The target is phosphopantetheine adenylyltransferase from a Nitrososphaeria archaeon. All structures here are computed, and every statement about binding is a prediction drawn from a modeled interface, not a measurement.

Target sequence: MNKIYLYKQIVLGGTFDCIHKGHISLLESGFKLGERVVIGLSSDSLVKHLGKRVTNGYKVRLRQLNGFLKNRYKNRKYVIVELKDHYGPALDYESDAIVVSEETDKFADECNLVRRVMGLPPLHKIVVPLILAEDGDRISSTRIRNKEIDSTGRSLSQDCKGTR

Starting design: MTMLEQQLAKVVKQHEKTAKRLEKAEPTTEKERMKVVNELLKIAKGLRIAEDIVKYPKLRKDIKRNQKWTKKLIKMFGGYEKYKKLMKELN

This is the structural model for those sequences.
């Protein structure tokens, strides 16, 4: 295959708890633009340090992400790496670009500050738009976990019967 | 210390290791000497940028110590004019 990609190596990361349209948007951008995609998956210790609540531990989140990627990107070059610190492969000299959302754009700026201190060229920032739910607010794992929306951002319309 | 400062501490430590290696360099050509100088200037630039970011006192102390030592090494390898130009551009 002689397809040419804009970047030889592109990085993205996240907790990927309850995979949703927002996560898929990041992954689609990474795989469209990068020949090799390095996906950072937050360790349980990093999640705790960041003060985030998750439904699933690292092993389950890894299995679900692997399953999703294997199904959707089976012929693509990618690797999942565990993130023990916040920056991970974003500091690899071989990384050319980073995919972030509008909410995590500042994280890319932090990565590029550290890279400047290291003497590395900056990552190209690829900022994807937030994916909005049916009600106009963003899709998030917290809202899915709280049963406000499903993974595609549709409102759970049940009222007195609970939510799915 | 913030997560950013924790990472910068690792980078400062790596720069210190690199400077120790470069201190022992014995260049025999102008090209080799300038390669050593350019690596040291890269370290000096990084330390100057880190100085603007870091608030944590012990890390600031390490940065300052490494800045003084790196400057000394740059002078030793004949790169002081390039060093002054770099620092002027960063200030």
């Amino acid at each position: 295959m002689n397809k040419i990609y804009l970047y030889k190596q592109i990085v993205l990361g996240g907790t990927f708890d309850c995979i949703h349209k927002g996560h898929i948007s990041l992954l689609e951008s990474g795989f469209k633009l990068g020949e090799r995609v390095v996906i950072g998956l937050s360790s349980d210790s990093l999640v705790k340090h960041l003060g985030k609540r998750v439904t699933n531990g690292y092993k389950v989140r890894l299995r679900q992400l692997n399953g999703f990627l294997k199904n959707r990107y089976k012929n693509r070059k990618y690797v999942i790496v565990e993130l023990k610190d916040h920056y991970g492969p974003a500091l690899d000299y071989e990384s050319d670009a980073i995919v972030v959302s509008e909410e995590t754009d500042k994280f890319a700026d932090e990565c590029n500050l550290v890279r400047r201190v290291m003497g590395l060229p900056p990552l190209h920032k690829i900022v994807v738009p937030l994916i909005l739910a049916e009600d106009g607010d963003r899709i998030s794992s917290t809202r899915i976990r709280n049963k406000e929306i499903d993974s595609t951002g549709r409102s759970l319309s049940q009222d007195c019967k609970g939510t799915r | 210390m913030t997560m950013l400062e924790q990472q910068l501490a690792k980078v400062v430590k790596q720069h210190e290791k690199t400077a120790k290696r470069l201190e022992k360099a014995e260049p025999t050509t102008e090209k080799e000497r300038m390669k050593v100088v350019n690596e040291l200037l890269k370290i000096a630039k990084g330390l100057r940028i880190a100085e603007d970011i870091v608030k944590y006192p012990k890390l600031r102390k390490d940065i300052k110590r490494n800045q003084k030592w790196t400057k000394k090494l740059i002078k030793m390898f004949g790169g002081y004019e390039k060093y002054k130009k770099l620092m002027k551009e960063l200030n």

The starting design, a 91-residue minibinder, meets the target with two helices. On helix 1, M3 lies against target H49 and H86, L4 against E110, and Q7 against Y87, L91 and V114. Binder L8 and V11 cover a nonpolar patch formed by target V114, V117 and M118, while H15 touches M118 and hydrogen-bonds to the V117 backbone. On helix 2, K42 meets target G119, I49 meets R116 and V117, A50 meets V117, and I53 meets L113.

## Mutant 1: E39K/I49Y

Both mutations lie in binder helix 2, where E39 has no stable target contact and I49 rests on target R116 and V117. Predicted affinity rises, and this becomes the best design so far. Y49 keeps only the R116 contact, and K39 makes no lasting one. An aromatic ring may suit arginine's flat, charged end, although the charge reversal at 39 could also contribute.

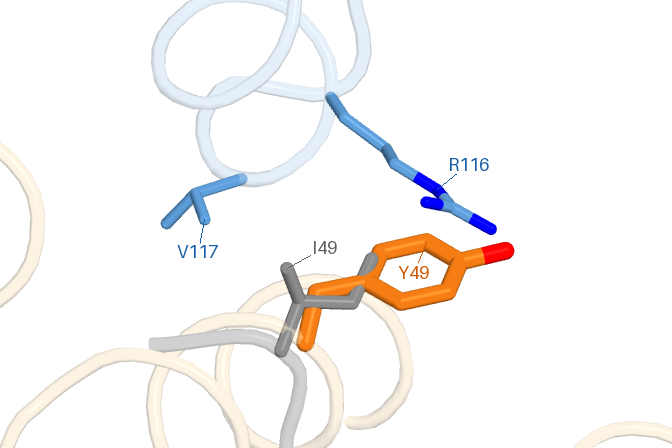
I49Y beside target R116 and V117, with the old side chain in gray, the new one in orange and target residues in blue. Dashes in these pictures mark polar contacts in a single prediction; the text counts only contacts that most of the models share.

## Mutant 2: L4A/L8Y

In the best design so far, L4 grazes target Y87, E110, L113 and V114, and L8 sits on V114 and V117. Predicted affinity falls sharply. A4 brushes only Y87 and E110, while Y8 retains both valines. Binder I53 gains target V117, but M3 loses a contact it had with target L50. Less bulk at 4 and more at 8 may shift how the helices sit.

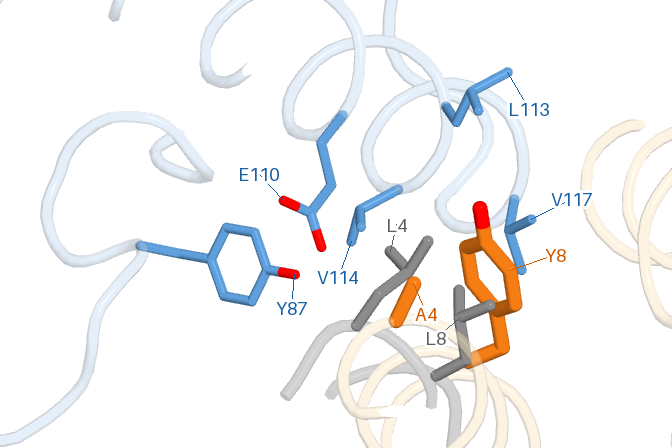
L4A and L8Y with target Y87, E110, L113, V114 and V117.

## Mutant 3: Y49M/A50L

These neighbors on helix 2 contact target R116 and V117, respectively. With both replaced, predicted affinity is much lower, and the model finds no reliable placement for the binder. Leucine may be too large for alanine's space against V117, and methionine gives up the ring beside R116.

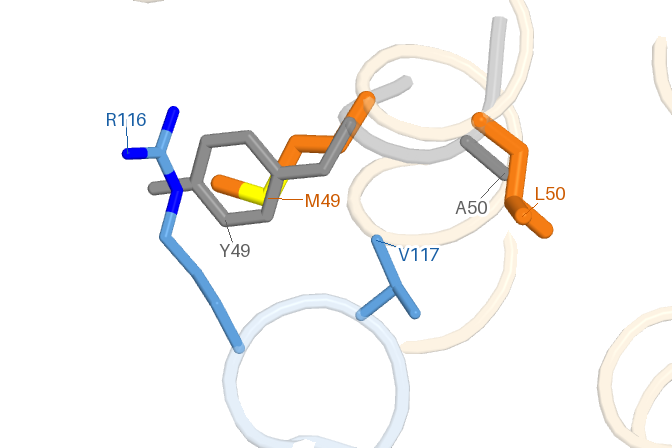
Y49M and A50L next to target R116 and V117.

## Mutant 4: M3L/I53E

M3, early in helix 1, touches target H49, L50 and H86, and I53 on helix 2 touches L113. Predicted affinity falls. L3 keeps the two histidines but misses L50, and E53 still meets L113. The shorter reach of leucine, or a carboxylate against a nonpolar side chain, could account for the decline.

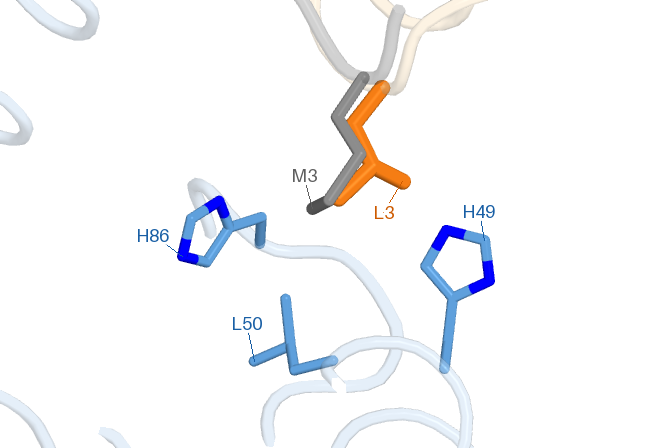
M3L with target H49, L50 and H86.

## Mutant 5: L4Y/K10R

Both original helix 1 residues touch the target lightly, L4 around E110 and K10 at D85. The mutant has far lower predicted affinity. R10 still only skims D85. Y4 presses on target E110, L113 and V114, but binder M3 loses target L50 and I53 loses L113, suggesting that the ring displaces neighboring contacts.

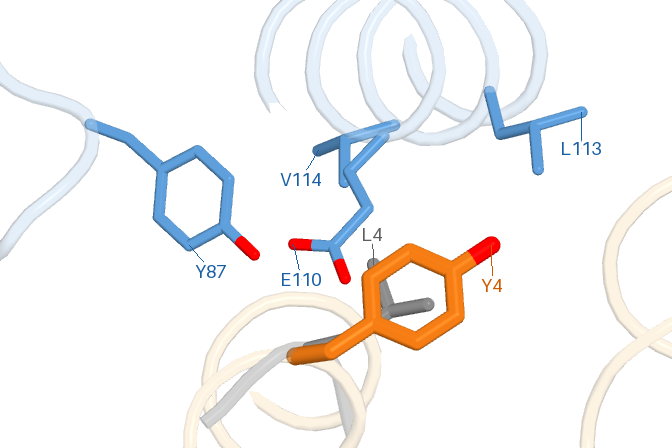
L4Y among target Y87, E110, L113 and V114.

## Mutant 6: L4M/G46Y

L4 is changed together with helix 2 residue G46, which lies just within reach of target R116 and V117. Predicted affinity is lower. M4 settles against target E110, L113 and V114, and Y46 against V117 and G119, while binder Q7 loses V114 and K42 loses G119. The new contacts appear to come at the expense of existing ones.

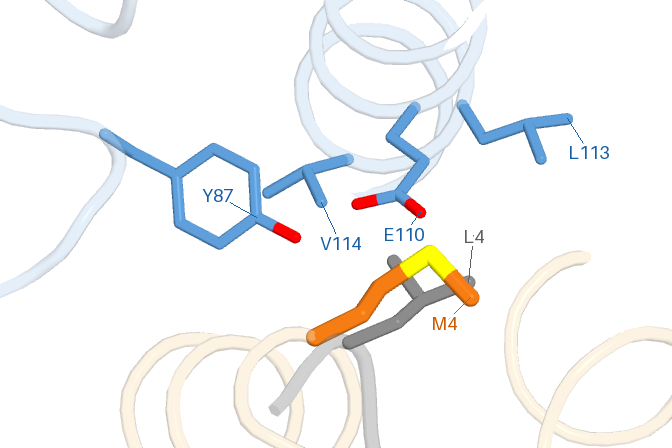
L4M with target Y87, E110, L113 and V114.

## Mutant 7: L4V/A50S

This mutant shortens the lightly engaged L4 and adds a hydroxyl to A50, which faces target V117. A large fall in predicted affinity follows. V4 contacts only target E110, and S50 remains on V117. A hydroxyl may be poorly satisfied against valine, and the β-branched V4 is less favorable in a helix than leucine.

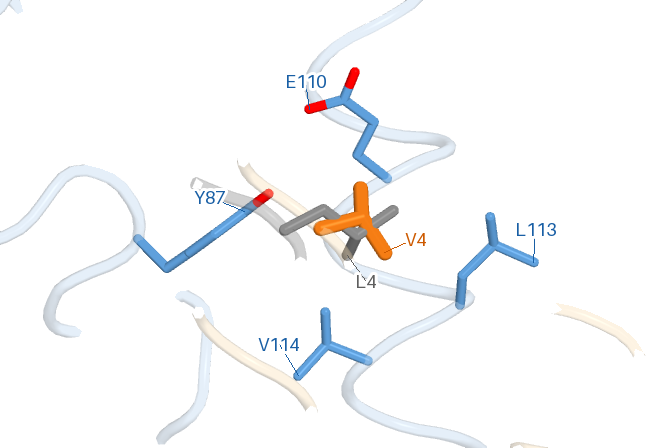
L4V near target Y87, E110, L113 and V114.

## Mutant 8: L4E/L8K

Charges replace two helix 1 leucines, L4 near target E110 and L8 on V114 and V117. Predicted affinity falls steeply, and the binder's position becomes uncertain. If the earlier arrangement held, E4 would approach a like charge and K8 would cover nonpolar valines, both probably unfavorable.

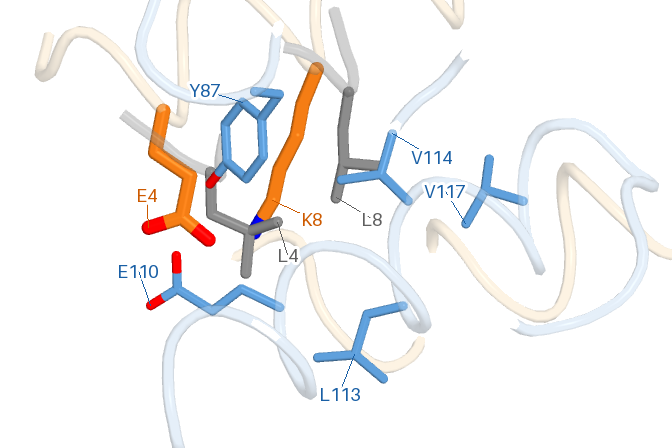
L4E and L8K, overlaid on the earlier design's pose, with target Y87, E110, L113, V114 and V117.

## Mutant 9: M3K/L4G

M3 contacts target H49, L50 and H86, and the adjacent L4 skirts the surface around E110. Predicted affinity is far lower, with no dependable model of the complex. Lysine brings charge to a partly nonpolar site, and glycine may loosen the start of helix 1.

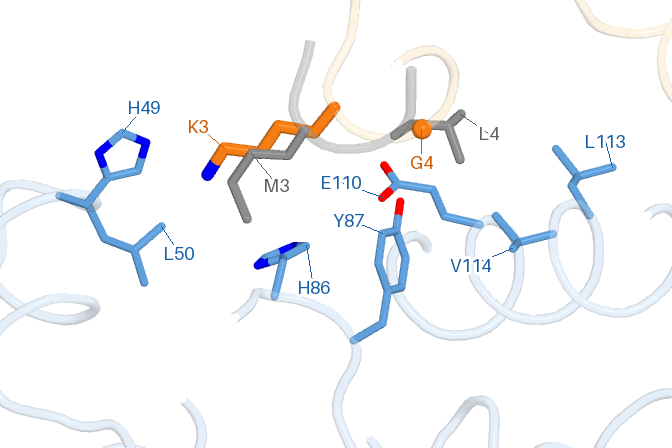
M3K and L4G with target H49, L50, H86, Y87, E110, L113 and V114.

## Mutant 10: L4W/V11L

Two helix 1 side chains grow: L4, loosely touching target Y87, E110, L113 and V114, and V11, resting on V117 and M118. Predicted affinity falls substantially, and no binding mode is clearly defined. The combined bulk may keep the helix from seating.

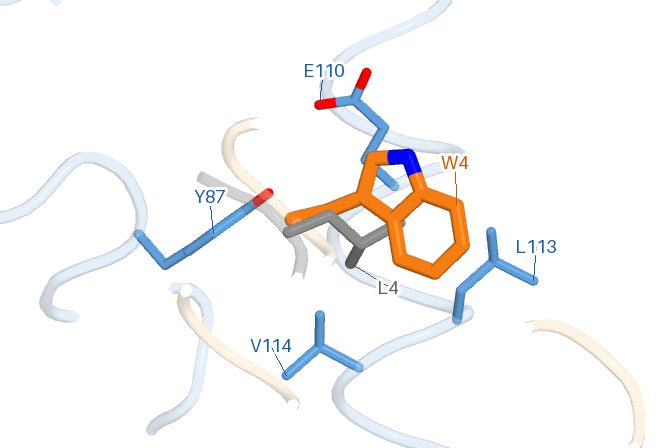
L4W with target Y87, E110, L113 and V114.

## Mutant 11: Q7W/Y49L

Q7 on helix 1 fits among target Y87, L91 and V114, while Y49 on helix 2 lies along R116. Here predicted affinity is much lower, and the model cannot place the binder with confidence. Tryptophan may overfill the glutamine's site, and leucine offers R116 no aromatic face.

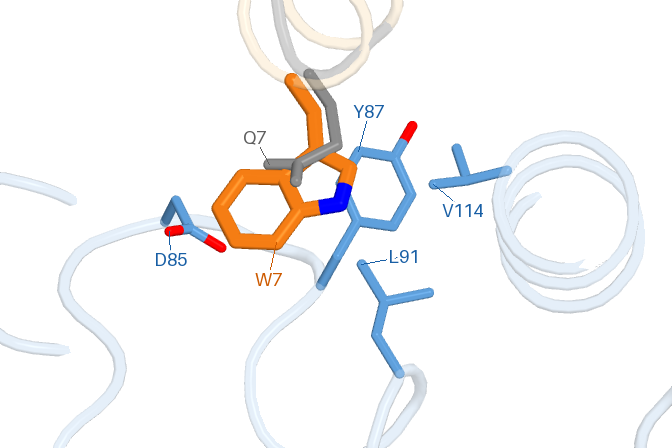
Q7W near target D85, Y87, L91 and V114.

## Mutant 12: M3L/L8Q

The mutations replace M3, against target H49, L50 and H86, and L8, against V114 and V117. Predicted affinity falls by a wide margin, leaving the pose unresolved. Because mutant 4 carries M3L and keeps a defined interface, the polar Q8 on the valine patch is the likelier cause.

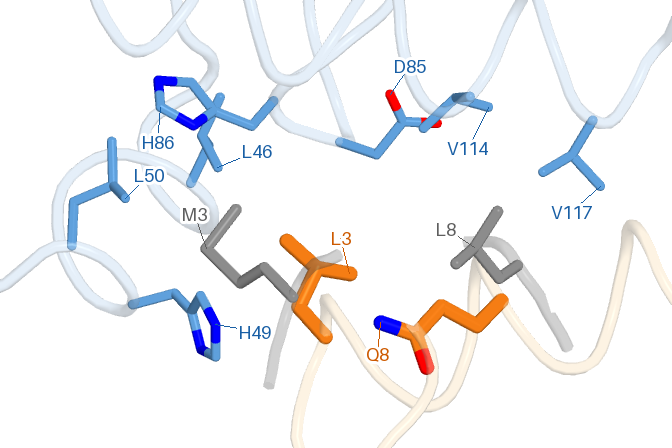
M3L and L8Q, superposed on the earlier design's pose, with target H49, L50, H86, V114 and V117.

## Mutant 13: L4A/H15E

L4, with its glancing contacts, is changed along with H15, which touches target M118 and hydrogen-bonds to the V117 backbone. The result is far lower predicted affinity. The A4 backbone forms a hydrogen bond to target Y87, but E15 has no persistent contact and binder V11 loses V117. Glutamate cannot normally donate a hydrogen bond to a backbone carbonyl, which may release this end of the interface.

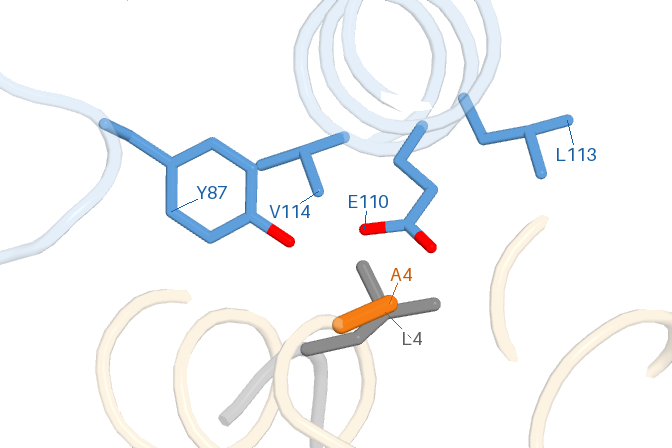
L4A with target Y87, E110, L113 and V114.

## Mutant 14: W69F/M76K

W69 and M76 belong to binder helix 3, and neither makes a stable contact with the target. Predicted affinity rises, making this the best design so far, with E39K/I49Y retained. F69 and K76 also form no lasting target contact, so the interface does not explain the gain. An indirect effect on the binder's fold is possible.

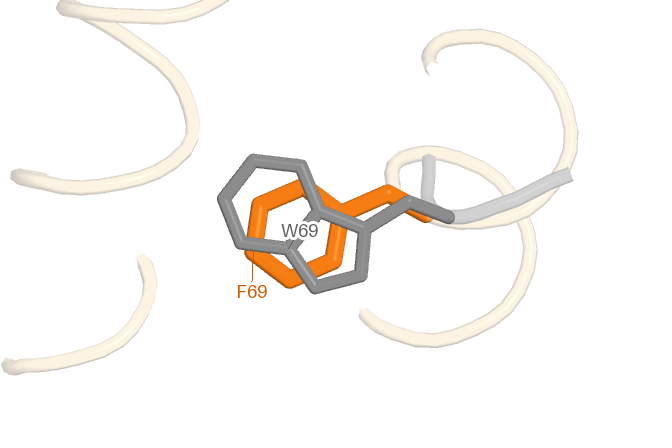
W69F, with no target residue close enough to be drawn.

## Mutant 15: L4V/L8Y

On this new background, L4 still brushes target Y87, E110, L113 and V114, and L8 covers V114 and V117. Predicted affinity falls markedly. V4 meets Y87, Y8 keeps both valines, and binder I53 shifts from target L113 to V117. I53 also gains V117 in mutant 2, so the shared tyrosine may disturb the seating of helix 2.

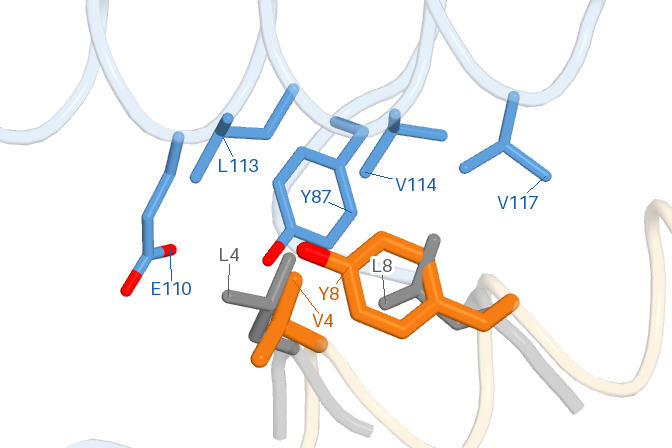
L4V and L8Y with target Y87, E110, L113, V114 and V117.

## Mutant 16: V11Y/G46L

V11 on helix 1 contacts target V117 and M118, and G46 on helix 2 lightly touches R116 and V117. With both enlarged, predicted affinity is lower. Y11 trades V117 for V114, L46 reaches V117 and G119, and binder H15 loses M118. As in mutant 6, added bulk seems to displace an established contact.

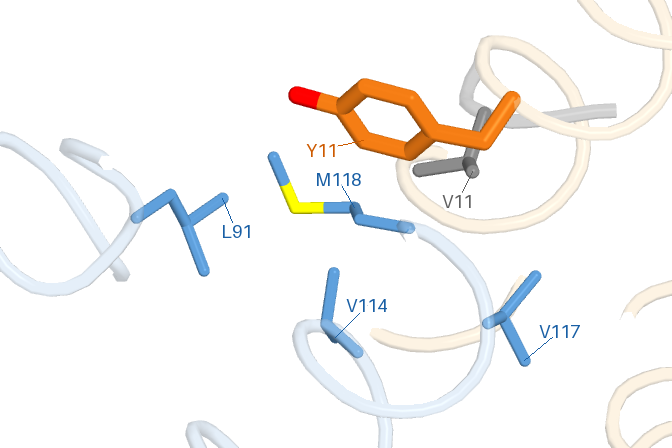
V11Y with target L91, V114, V117 and M118.

## Final design and target preferences

The best design overall is mutant 14, which carries E39K/I49Y/W69F/M76K. Its predicted affinity is much higher than that of the starting design, and its interface is modeled with confidence.

Final design: MTMLEQQLAKVVKQHEKTAKRLEKAEPTTEKERMKVVNKLLKIAKGLRYAEDIVKYPKLRKDIKRNQKFTKKLIKKFGGYEKYKKLMKELN

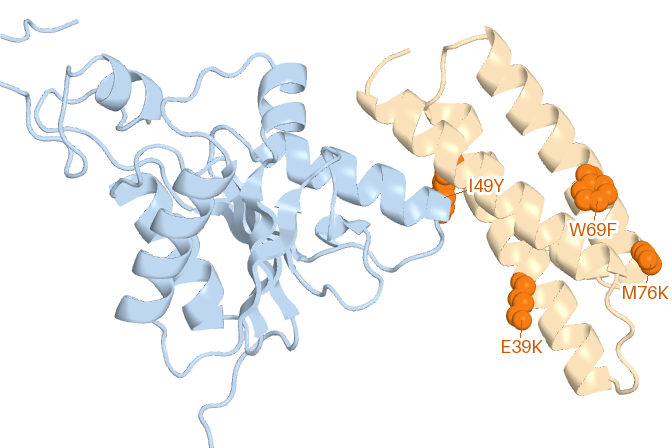
The final complex, with the target in pale blue, the binder in pale orange and side chains that differ from the start as orange spheres.

Because every mutant changes two residues, the preferences at single positions are inferences. The predictions favor closely fitted nonpolar side chains on the target helix bearing L113, V114, V117 and M118: leucine at binder position 8, valine at 11, alanine at 50 and isoleucine at 53. Around this core they favor M3 against target H49 and H86, Q7 among Y87, L91 and V114, a hydrogen-bonding H15 at the V117 backbone, K42 beside G119, and the aromatic Y49 along R116. Leucine is best retained at binder position 4 despite its light contacts, since every mutant replacing it has lower predicted affinity.

The predictions disfavor polar or charged groups on the nonpolar patch, an acid at binder position 15, and extra bulk at 7, 8, 11, 46 or 50. Additional contacts alone do not raise predicted affinity, and both favorable mutants leave helix 1 intact.